Designing a minibinder against a site-specific integrase

This site poses a problem of mixed chemistry: a binder must fit against aromatic and aliphatic side chains while accommodating the charged groups and exposed backbone beside them. The target is a site-specific integrase from Gammaproteobacteria, possibly a single domain of it, and the binder has 63 residues in two helices joined by a loop.

Target sequence: MASMFLNFVREFMTTRRYARRTIDTYEHWIRFYILYHGKKHPSQMAEPEVEAFLSYLSNQRNVAVKTQATALNALALFIPAYYSAPVILGNALS

Starting design: MLTLEELAKEIEIYDKRIRKALRKMANDDLKGKDISKSSEKYIRKLFKPFKKLQKEYRKKKRQ

In silico complex, binder last:
Amino acid sequence: MASMFLNFVREFMTTRRYARRTIDTYEHWIRFYILYHGKKHPSQMAEPEVEAFLSYLSNQRNVAVKTQATALNALALFIPAYYSAPVILGNALS
Amino acid sequence: MLTLEELAKEIEIYDKRIRKALRKMANDDLKGKDISKSSEKYIRKLFKPFKKLQKEYRKKKRQ
């Protein structure tokens, strides 16, 4: 398994000063998501692929709604539909 | 010298570019493609100013 992608994801989160526990948790869900899609189908990280993964967590793994929300938050780092609007640090009207 | 607002805007530009590059890298990995040296180089080229701007922003904010 190539870890270069996950190394850059960790570096991104570290640079944004995410808490260490959050980085570990998000890395877990991103890794799981990649394994889910990489083992079954060629796919892209886009809305349909995320929805398939969340449906899998719900229907086949009986994952709690709160845990599904955590997984979605981790995936939102690079899914266009969830971050398409710029998030400006200090989103102040200055 | 950039203001806090200007630094924040520049940071978000690199933020979006890095996330887009990471998405492409992940998609290539899912498709079984090797991650190219040029893709790695491009992302590292984005991280350098991203980190520098973040440092400057935090330093200026503490004043």

All structures and effects described here come from computation, not from experiment. Each variant is built on the best design so far and compared with it, and edits always name binder residues.

1. Ile18Phe/Phe47Tyr/Gln54Leu alters both helices. Ile18 touches target Phe12, Phe47 lies against target Phe8, Glu11 and Phe12, and Gln54 meets target Thr15. From what the model says, the combination likely diminishes binding greatly. No reliable complex emerges. Crowding around target Phe12 is possible, but no single edit can be blamed.

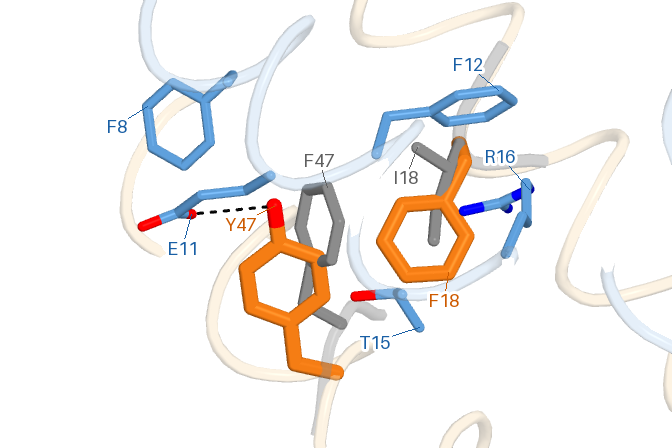
Phe47Tyr and Ile18Phe near target Phe8, Glu11 and Phe12, with old side chains gray, new ones orange and target residues blue. These views use one predicted model apiece and draw its polar contacts as dashes; some don't hold up in repeat predictions, and the text doesn't count them.

2. Glu40Trp replaces a second-helix residue that rests on target Met4 and Phe8. The result is predicted to be a far looser binder than the starting design. The model cannot place it with confidence, which suggests that an indole is too bulky here despite the hydrophobic neighbors.

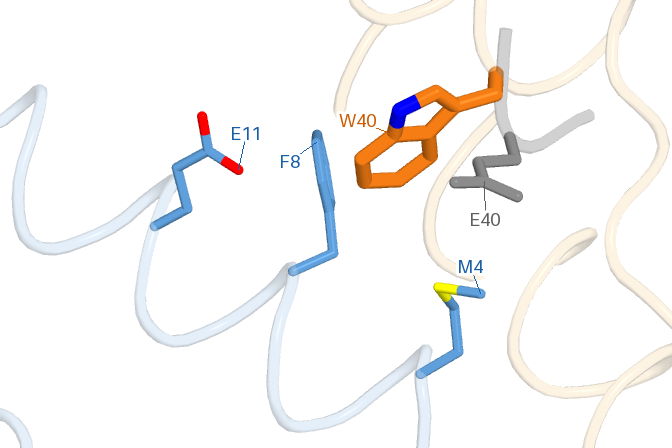
Glu40Trp beside target Met4, Phe8 and Glu11.

3. Ala26Met/Leu30Met/Glu40Gln changes Ala26, which touches target Phe5, Leu30, which touches target Ile34, and Glu40 again. The model expects binding to rise, and all three edits are carried forward. Met26 reaches target Phe5, Tyr33, Ile34 and Met45, Met30 meets target Tyr33, Ile34 and His37, and Gln40 keeps only target Met4. The flexible methionines plausibly fill spare hydrophobic space, although no edit is tested alone.

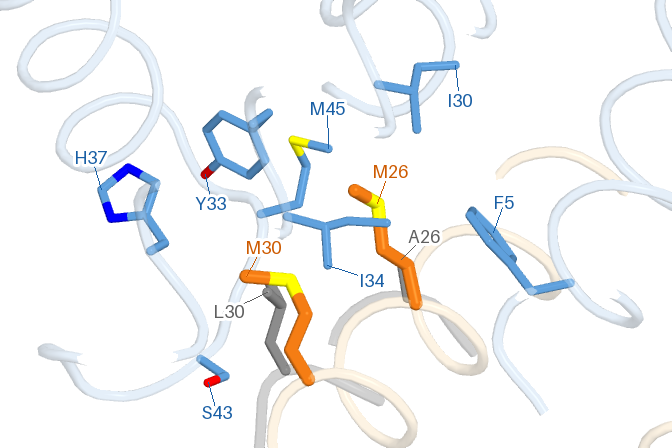
Leu30Met and Ala26Met among target Phe5, Tyr33, Ile34, His37 and Met45.

4. Arg19Ala/Ile43Leu/Phe47Leu replaces an arginine lying along target Phe12, Leu77 and Tyr83, and two residues that cover target Phe8. According to the model, binding likely weakens sharply. Ala19 only grazes the target, and Leu43 still meets target Phe8, but Leu47 no longer reaches target Phe12. Poorer burial of that ring may explain the loss.

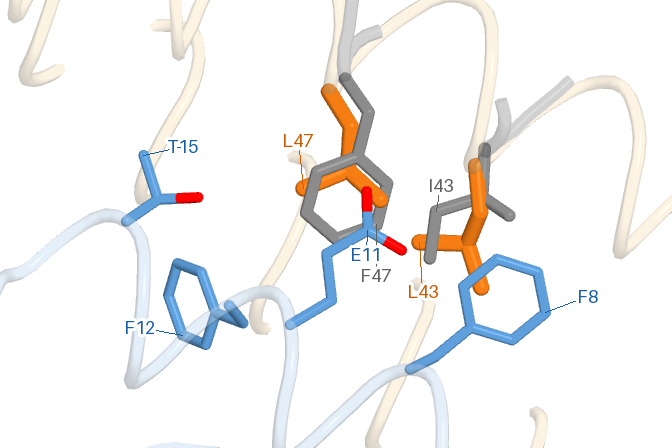
Phe47Leu and Ile43Leu against target Phe8, Glu11 and Phe12.

5. Arg44Asp/Phe50Glu/Arg58Val acts on the second helix. Arg44 touches target Phe8, Phe50 covers target Phe12, Thr15 and Arg16, and Arg58 hydrogen-bonds to the backbone of target Thr15 near target Arg17. The variant is predicted to bind more loosely than the best design so far. Glu50 gains a salt bridge to target Arg16 and Val58 touches target Arg17, but Asp44 sits near target Glu11. Repulsion there and lost aromatic packing probably outweigh the new ion pair.

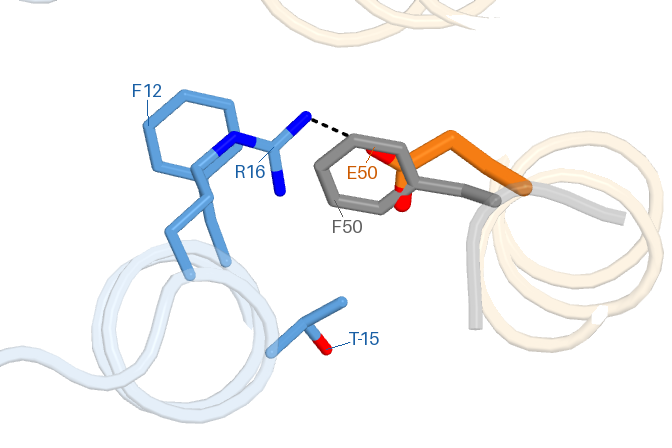
Phe50Glu beside target Phe12, Thr15 and Arg16.

6. Arg19Asp/Met30Ala/Phe47Lys changes two residues touching target Phe12 and the methionine on target Tyr33, Ile34 and His37. Binding is expected to fall steeply. No dependable binding mode is found, perhaps because the edits remove nonpolar surface while setting charges against aromatic rings.

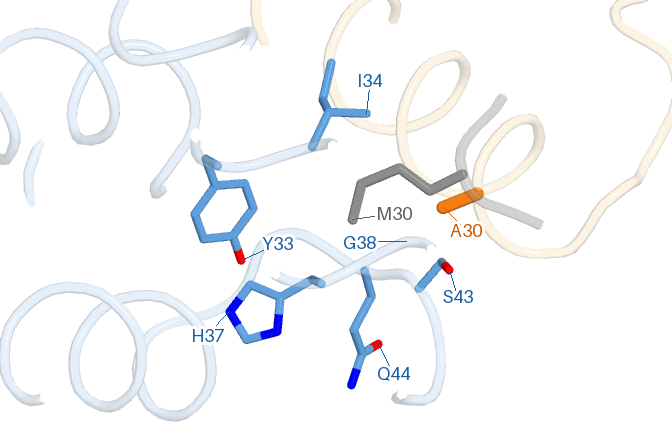
Met30Ala near target Tyr33, Ile34 and His37, with the variant laid onto the earlier design's pose.

7. Asp34Gly/Ile43Val/Lys51Arg involves a loop residue with no lasting contact, the isoleucine on target Phe8, and a lysine paired with target Glu11. From what the model says, it likely has little effect on binding, so it is not kept. Val43 still touches target Phe8, and Arg51 preserves the salt bridge while meeting target Thr15. Both apparently do the work of the residues they replace.

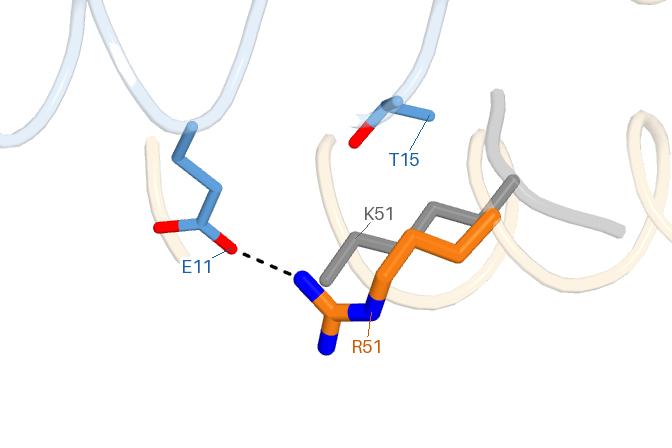
Lys51Arg beside target Glu11 and Thr15.

8. In Leu22Asp/Asp29Leu/Arg58Lys, the original Leu22 sits among target Phe5, Phe8, Val9, Phe12 and Phe78, while Asp29 and Arg58 hydrogen-bond to the target backbone at Ala2 and Thr15. The modelled binder is far looser than the best design so far. Its placement is uncertain. The cost of burying a carboxylate at position 22 is the likeliest cause, though the other edits may contribute.

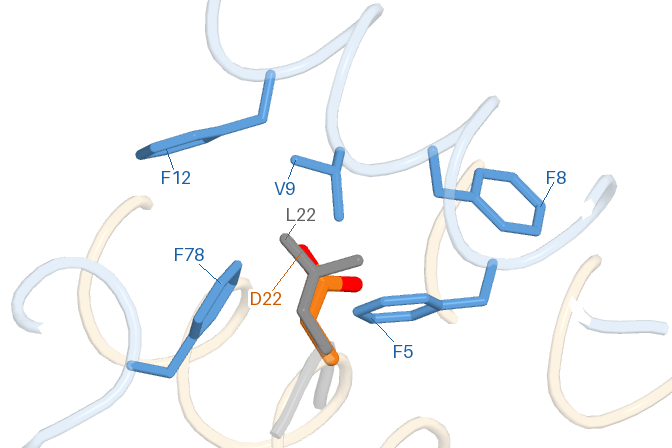
Leu22Asp among target Phe5, Phe8, Val9, Phe12 and Phe78, with the variant laid onto the earlier pose.

9. Asp15Ser replaces a residue that touches target Phe12 and forms a salt bridge with target Arg16. The model expects binding to hold about level, and Asp15 stays. Serine loses the bridge and only brushes target Phe12, so this ion pair seems to contribute little, as is common for pairs exposed to water.

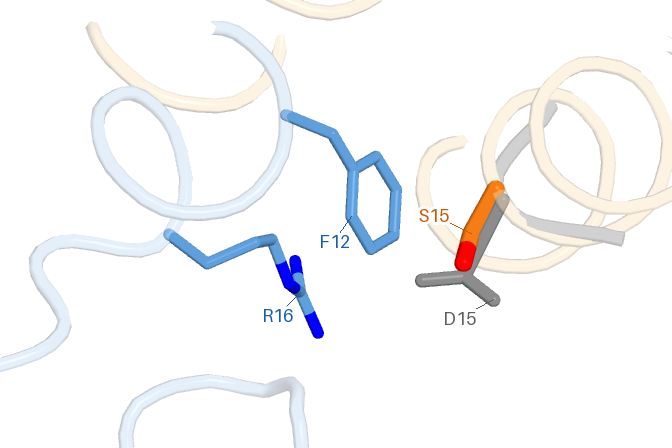
Asp15Ser beside target Phe12 and Arg16.

10. In Lys16Arg/Arg19Ser/Gln54His, Lys16 starts without a steady partner, Arg19 lies along target Phe12, Leu77 and Tyr83, and Gln54 touches target Thr15. By the model's account, the set likely enhances binding, and it is carried forward. Ser19 hydrogen-bonds to the backbone of target Leu77, and His54 stays on target Thr15. Binder Arg16 grazes target Tyr83, which gains a hydrogen bond from binder Asp15. A small polar residue at 19 may let the helix settle better, but the credit belongs to the set.

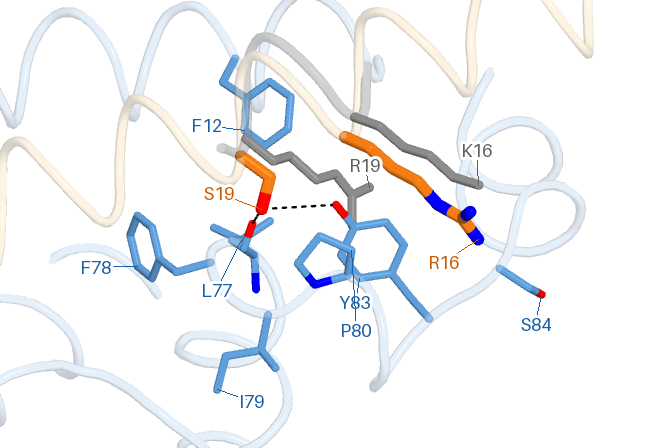
Arg19Ser and Lys16Arg near target Phe12, Leu77 and Tyr83.

11. Ile43Arg changes only the second-helix isoleucine resting on target Phe8. The resulting binder is predicted to be much looser than the best design so far. It finds no convincing position on the target. Since valine is tolerated in variant 7, the likely trouble is a long, charged side chain where a compact nonpolar one fits.

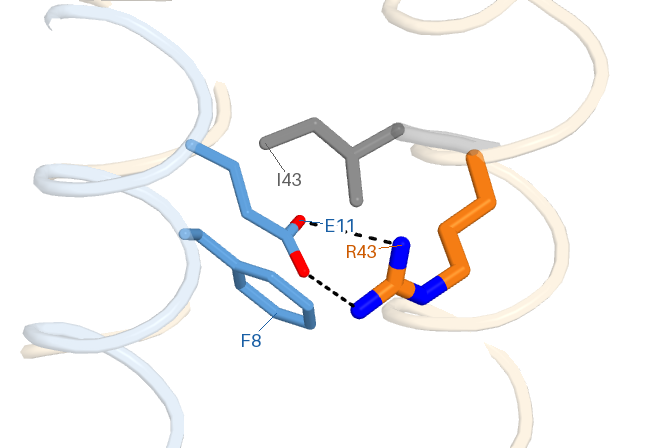
Ile43Arg beside target Phe8 and Glu11.

12. Ser19Trp/Met26Trp/Arg62His replaces the serine bonded to target Leu77, the methionine now touching target Phe5, Ile34, Met45 and Phe78, and an arginine with no regular contact. The model expects a large fall in binding. Trp19 meets target Phe12, Leu77 and Phe78 without the hydrogen bond, Trp26 retains only target Phe5 and Ile34, and His62 skims target Ser94. Binder Leu22 loses target Val9 and Phe12, suggesting that the large rings wedge the helix away.

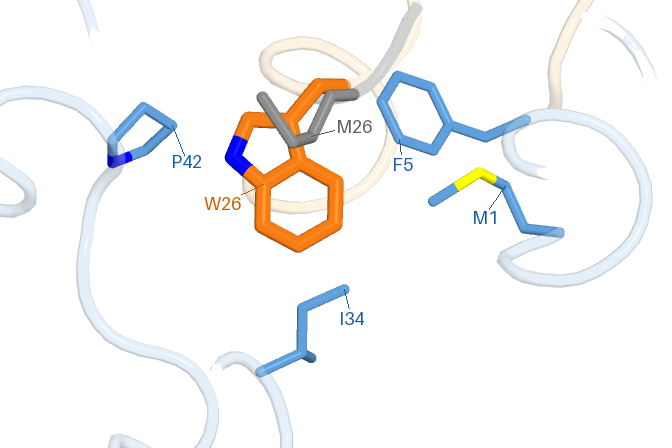
Met26Trp near target Phe5, Ile34 and Pro42, with the old binder laid onto the new pose.

13. Arg23His replaces a residue that touches target Met45 and Phe78 and hydrogen-bonds to the latter's backbone. From what the model says, it likely enhances binding, and it is kept. His23 bonds instead to the backbone of target Met45 and nestles against target Phe78, Ile79 and Pro80. Binder Ala8 and Ile11 also gain contact with target Ile88, so the compact ring may seat the whole helix better.

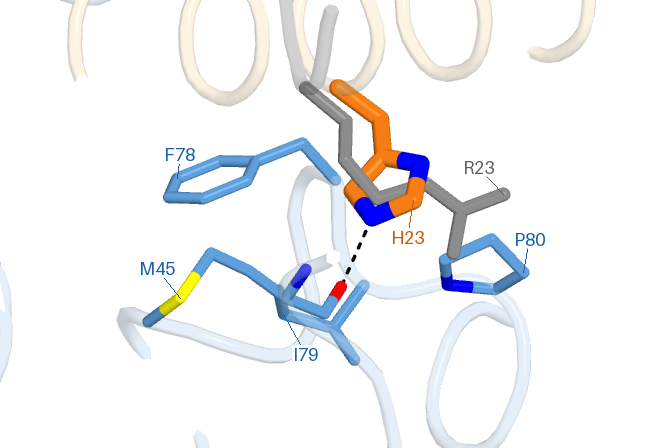
Arg23His among target Met45, Phe78, Ile79 and Pro80.

14. Ile11Leu/Gln40Asn/Lys51Phe alters Ile11 on target Ile88, Gln40 on target Met4, and Lys51, which touches target Thr15 and pairs with target Glu11. The computed result is a far looser binder than the best design so far. The lost salt bridge may matter, but without a trustworthy complex the contacts cannot settle the cause.

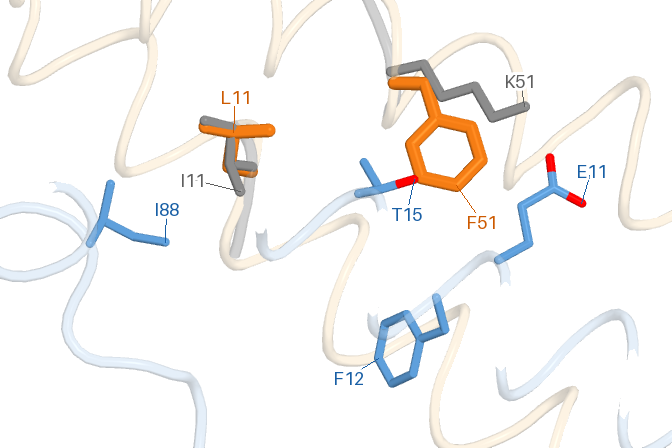
Lys51Phe and Ile11Leu near target Glu11, Thr15 and Ile88, with the variant laid onto the earlier pose.

15. Ala8Phe/Glu12Pro/Ser19Glu acts on the first helix, where Ala8 touches target Ile88, Glu12 touches target Ala85, and Ser19 meets target Leu77 and Tyr83. Binding is expected to drop a long way. No clear binding mode remains. Proline may disrupt the helix, and the two larger side chains may not fit.

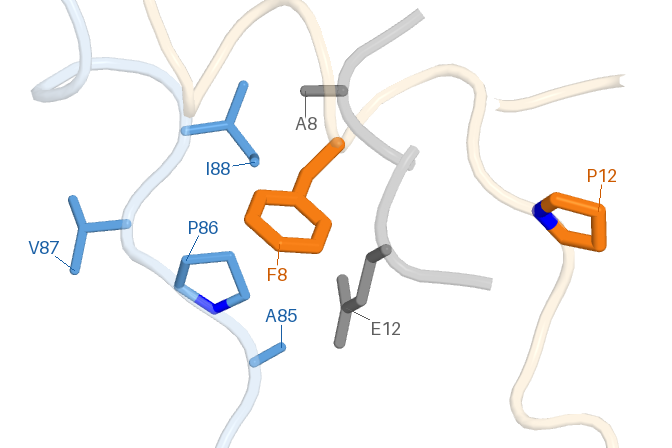
Ala8Phe and Glu12Pro near target Ala85, Pro86 and Ile88, with the variant laid onto the earlier pose.

16. Phe47Arg exchanges the ring that spans target Phe8, Glu11 and Phe12. According to the model, this likely diminishes binding severely. The binder can no longer be placed reliably. Any attraction to target Glu11 apparently cannot replace hydrophobic packing against the two phenylalanines.

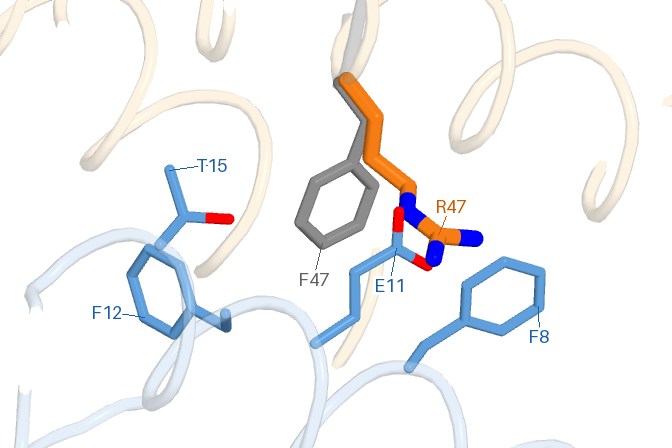
Phe47Arg near target Phe8, Glu11 and Phe12, with the variant laid onto the earlier pose.

17. In Asn27Ile/Met30Ile/Asp34Glu, the original Asn27 touches target Gln44 and hydrogen-bonds to the backbone of target Met45, Met30 covers target Ile34, His37 and Met45, and Asp34 has no steady partner. The variant is predicted to bind more loosely than the best design so far. Ile30 keeps the same neighbors and Glu34 remains free, while Ile27 touches target Met45 without the hydrogen bond. That missing bond is a plausible cause.

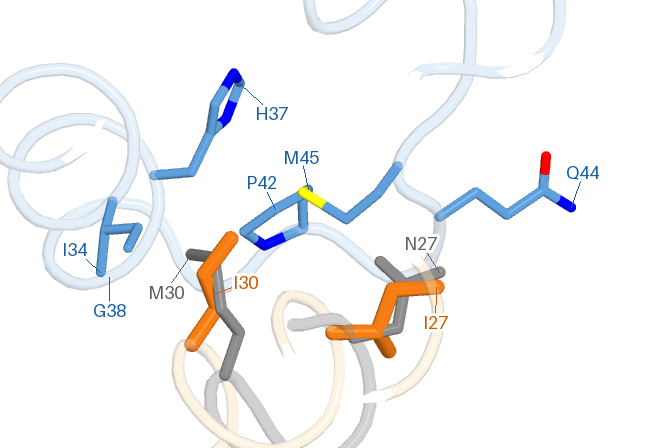
Met30Ile and Asn27Ile near target Ile34, His37, Gln44 and Met45.

The best design overall is variant 13, which carries Lys16Arg/Arg19Ser/Arg23His/Ala26Met/Leu30Met/Glu40Gln/Gln54His. Its interface is modelled with confidence, and it is predicted to bind far better than the starting design.

Final sequence: MLTLEELAKEIEIYDRRISKALHKMMNDDMKGKDISKSSQKYIRKLFKPFKKLHKEYRKKKRQ

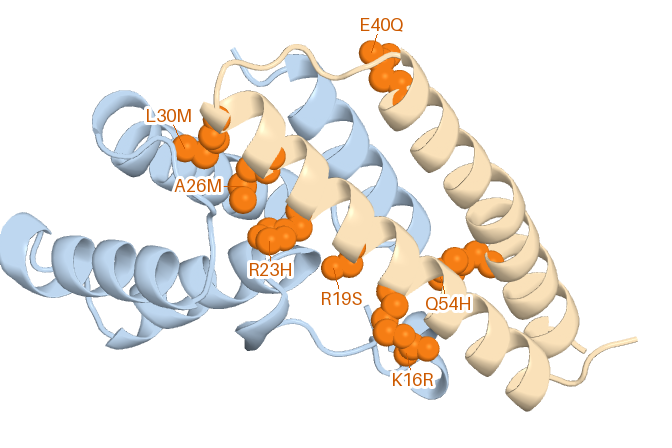
The final complex, with the target pale blue, the binder pale orange and side chains that differ from the start as orange spheres.

The predictions favor a binder that covers target Phe5, Phe8 and Phe12 with nonpolar side chains. The clearest cases are a compact aliphatic residue at binder position 43 and phenylalanine at 47, where arginine alone is very costly. Grouped edits also support Leu22 and Phe50, along with methionines at 26 and 30 reaching toward target Ile34 and Met45.

Beside that core, the predictions favor modestly sized polar residues that hydrogen-bond to the target backbone: His23, the only gain traced to a single edit, and probably Ser19 and Asn27. A positive residue at 51 appears to suit target Glu11, whereas the salt bridge from binder Asp15 seems dispensable where tested. They argue against new charges on the aromatic patch and tryptophan at 40, and, less directly, against tryptophan at 19 or 26 and proline within the first helix.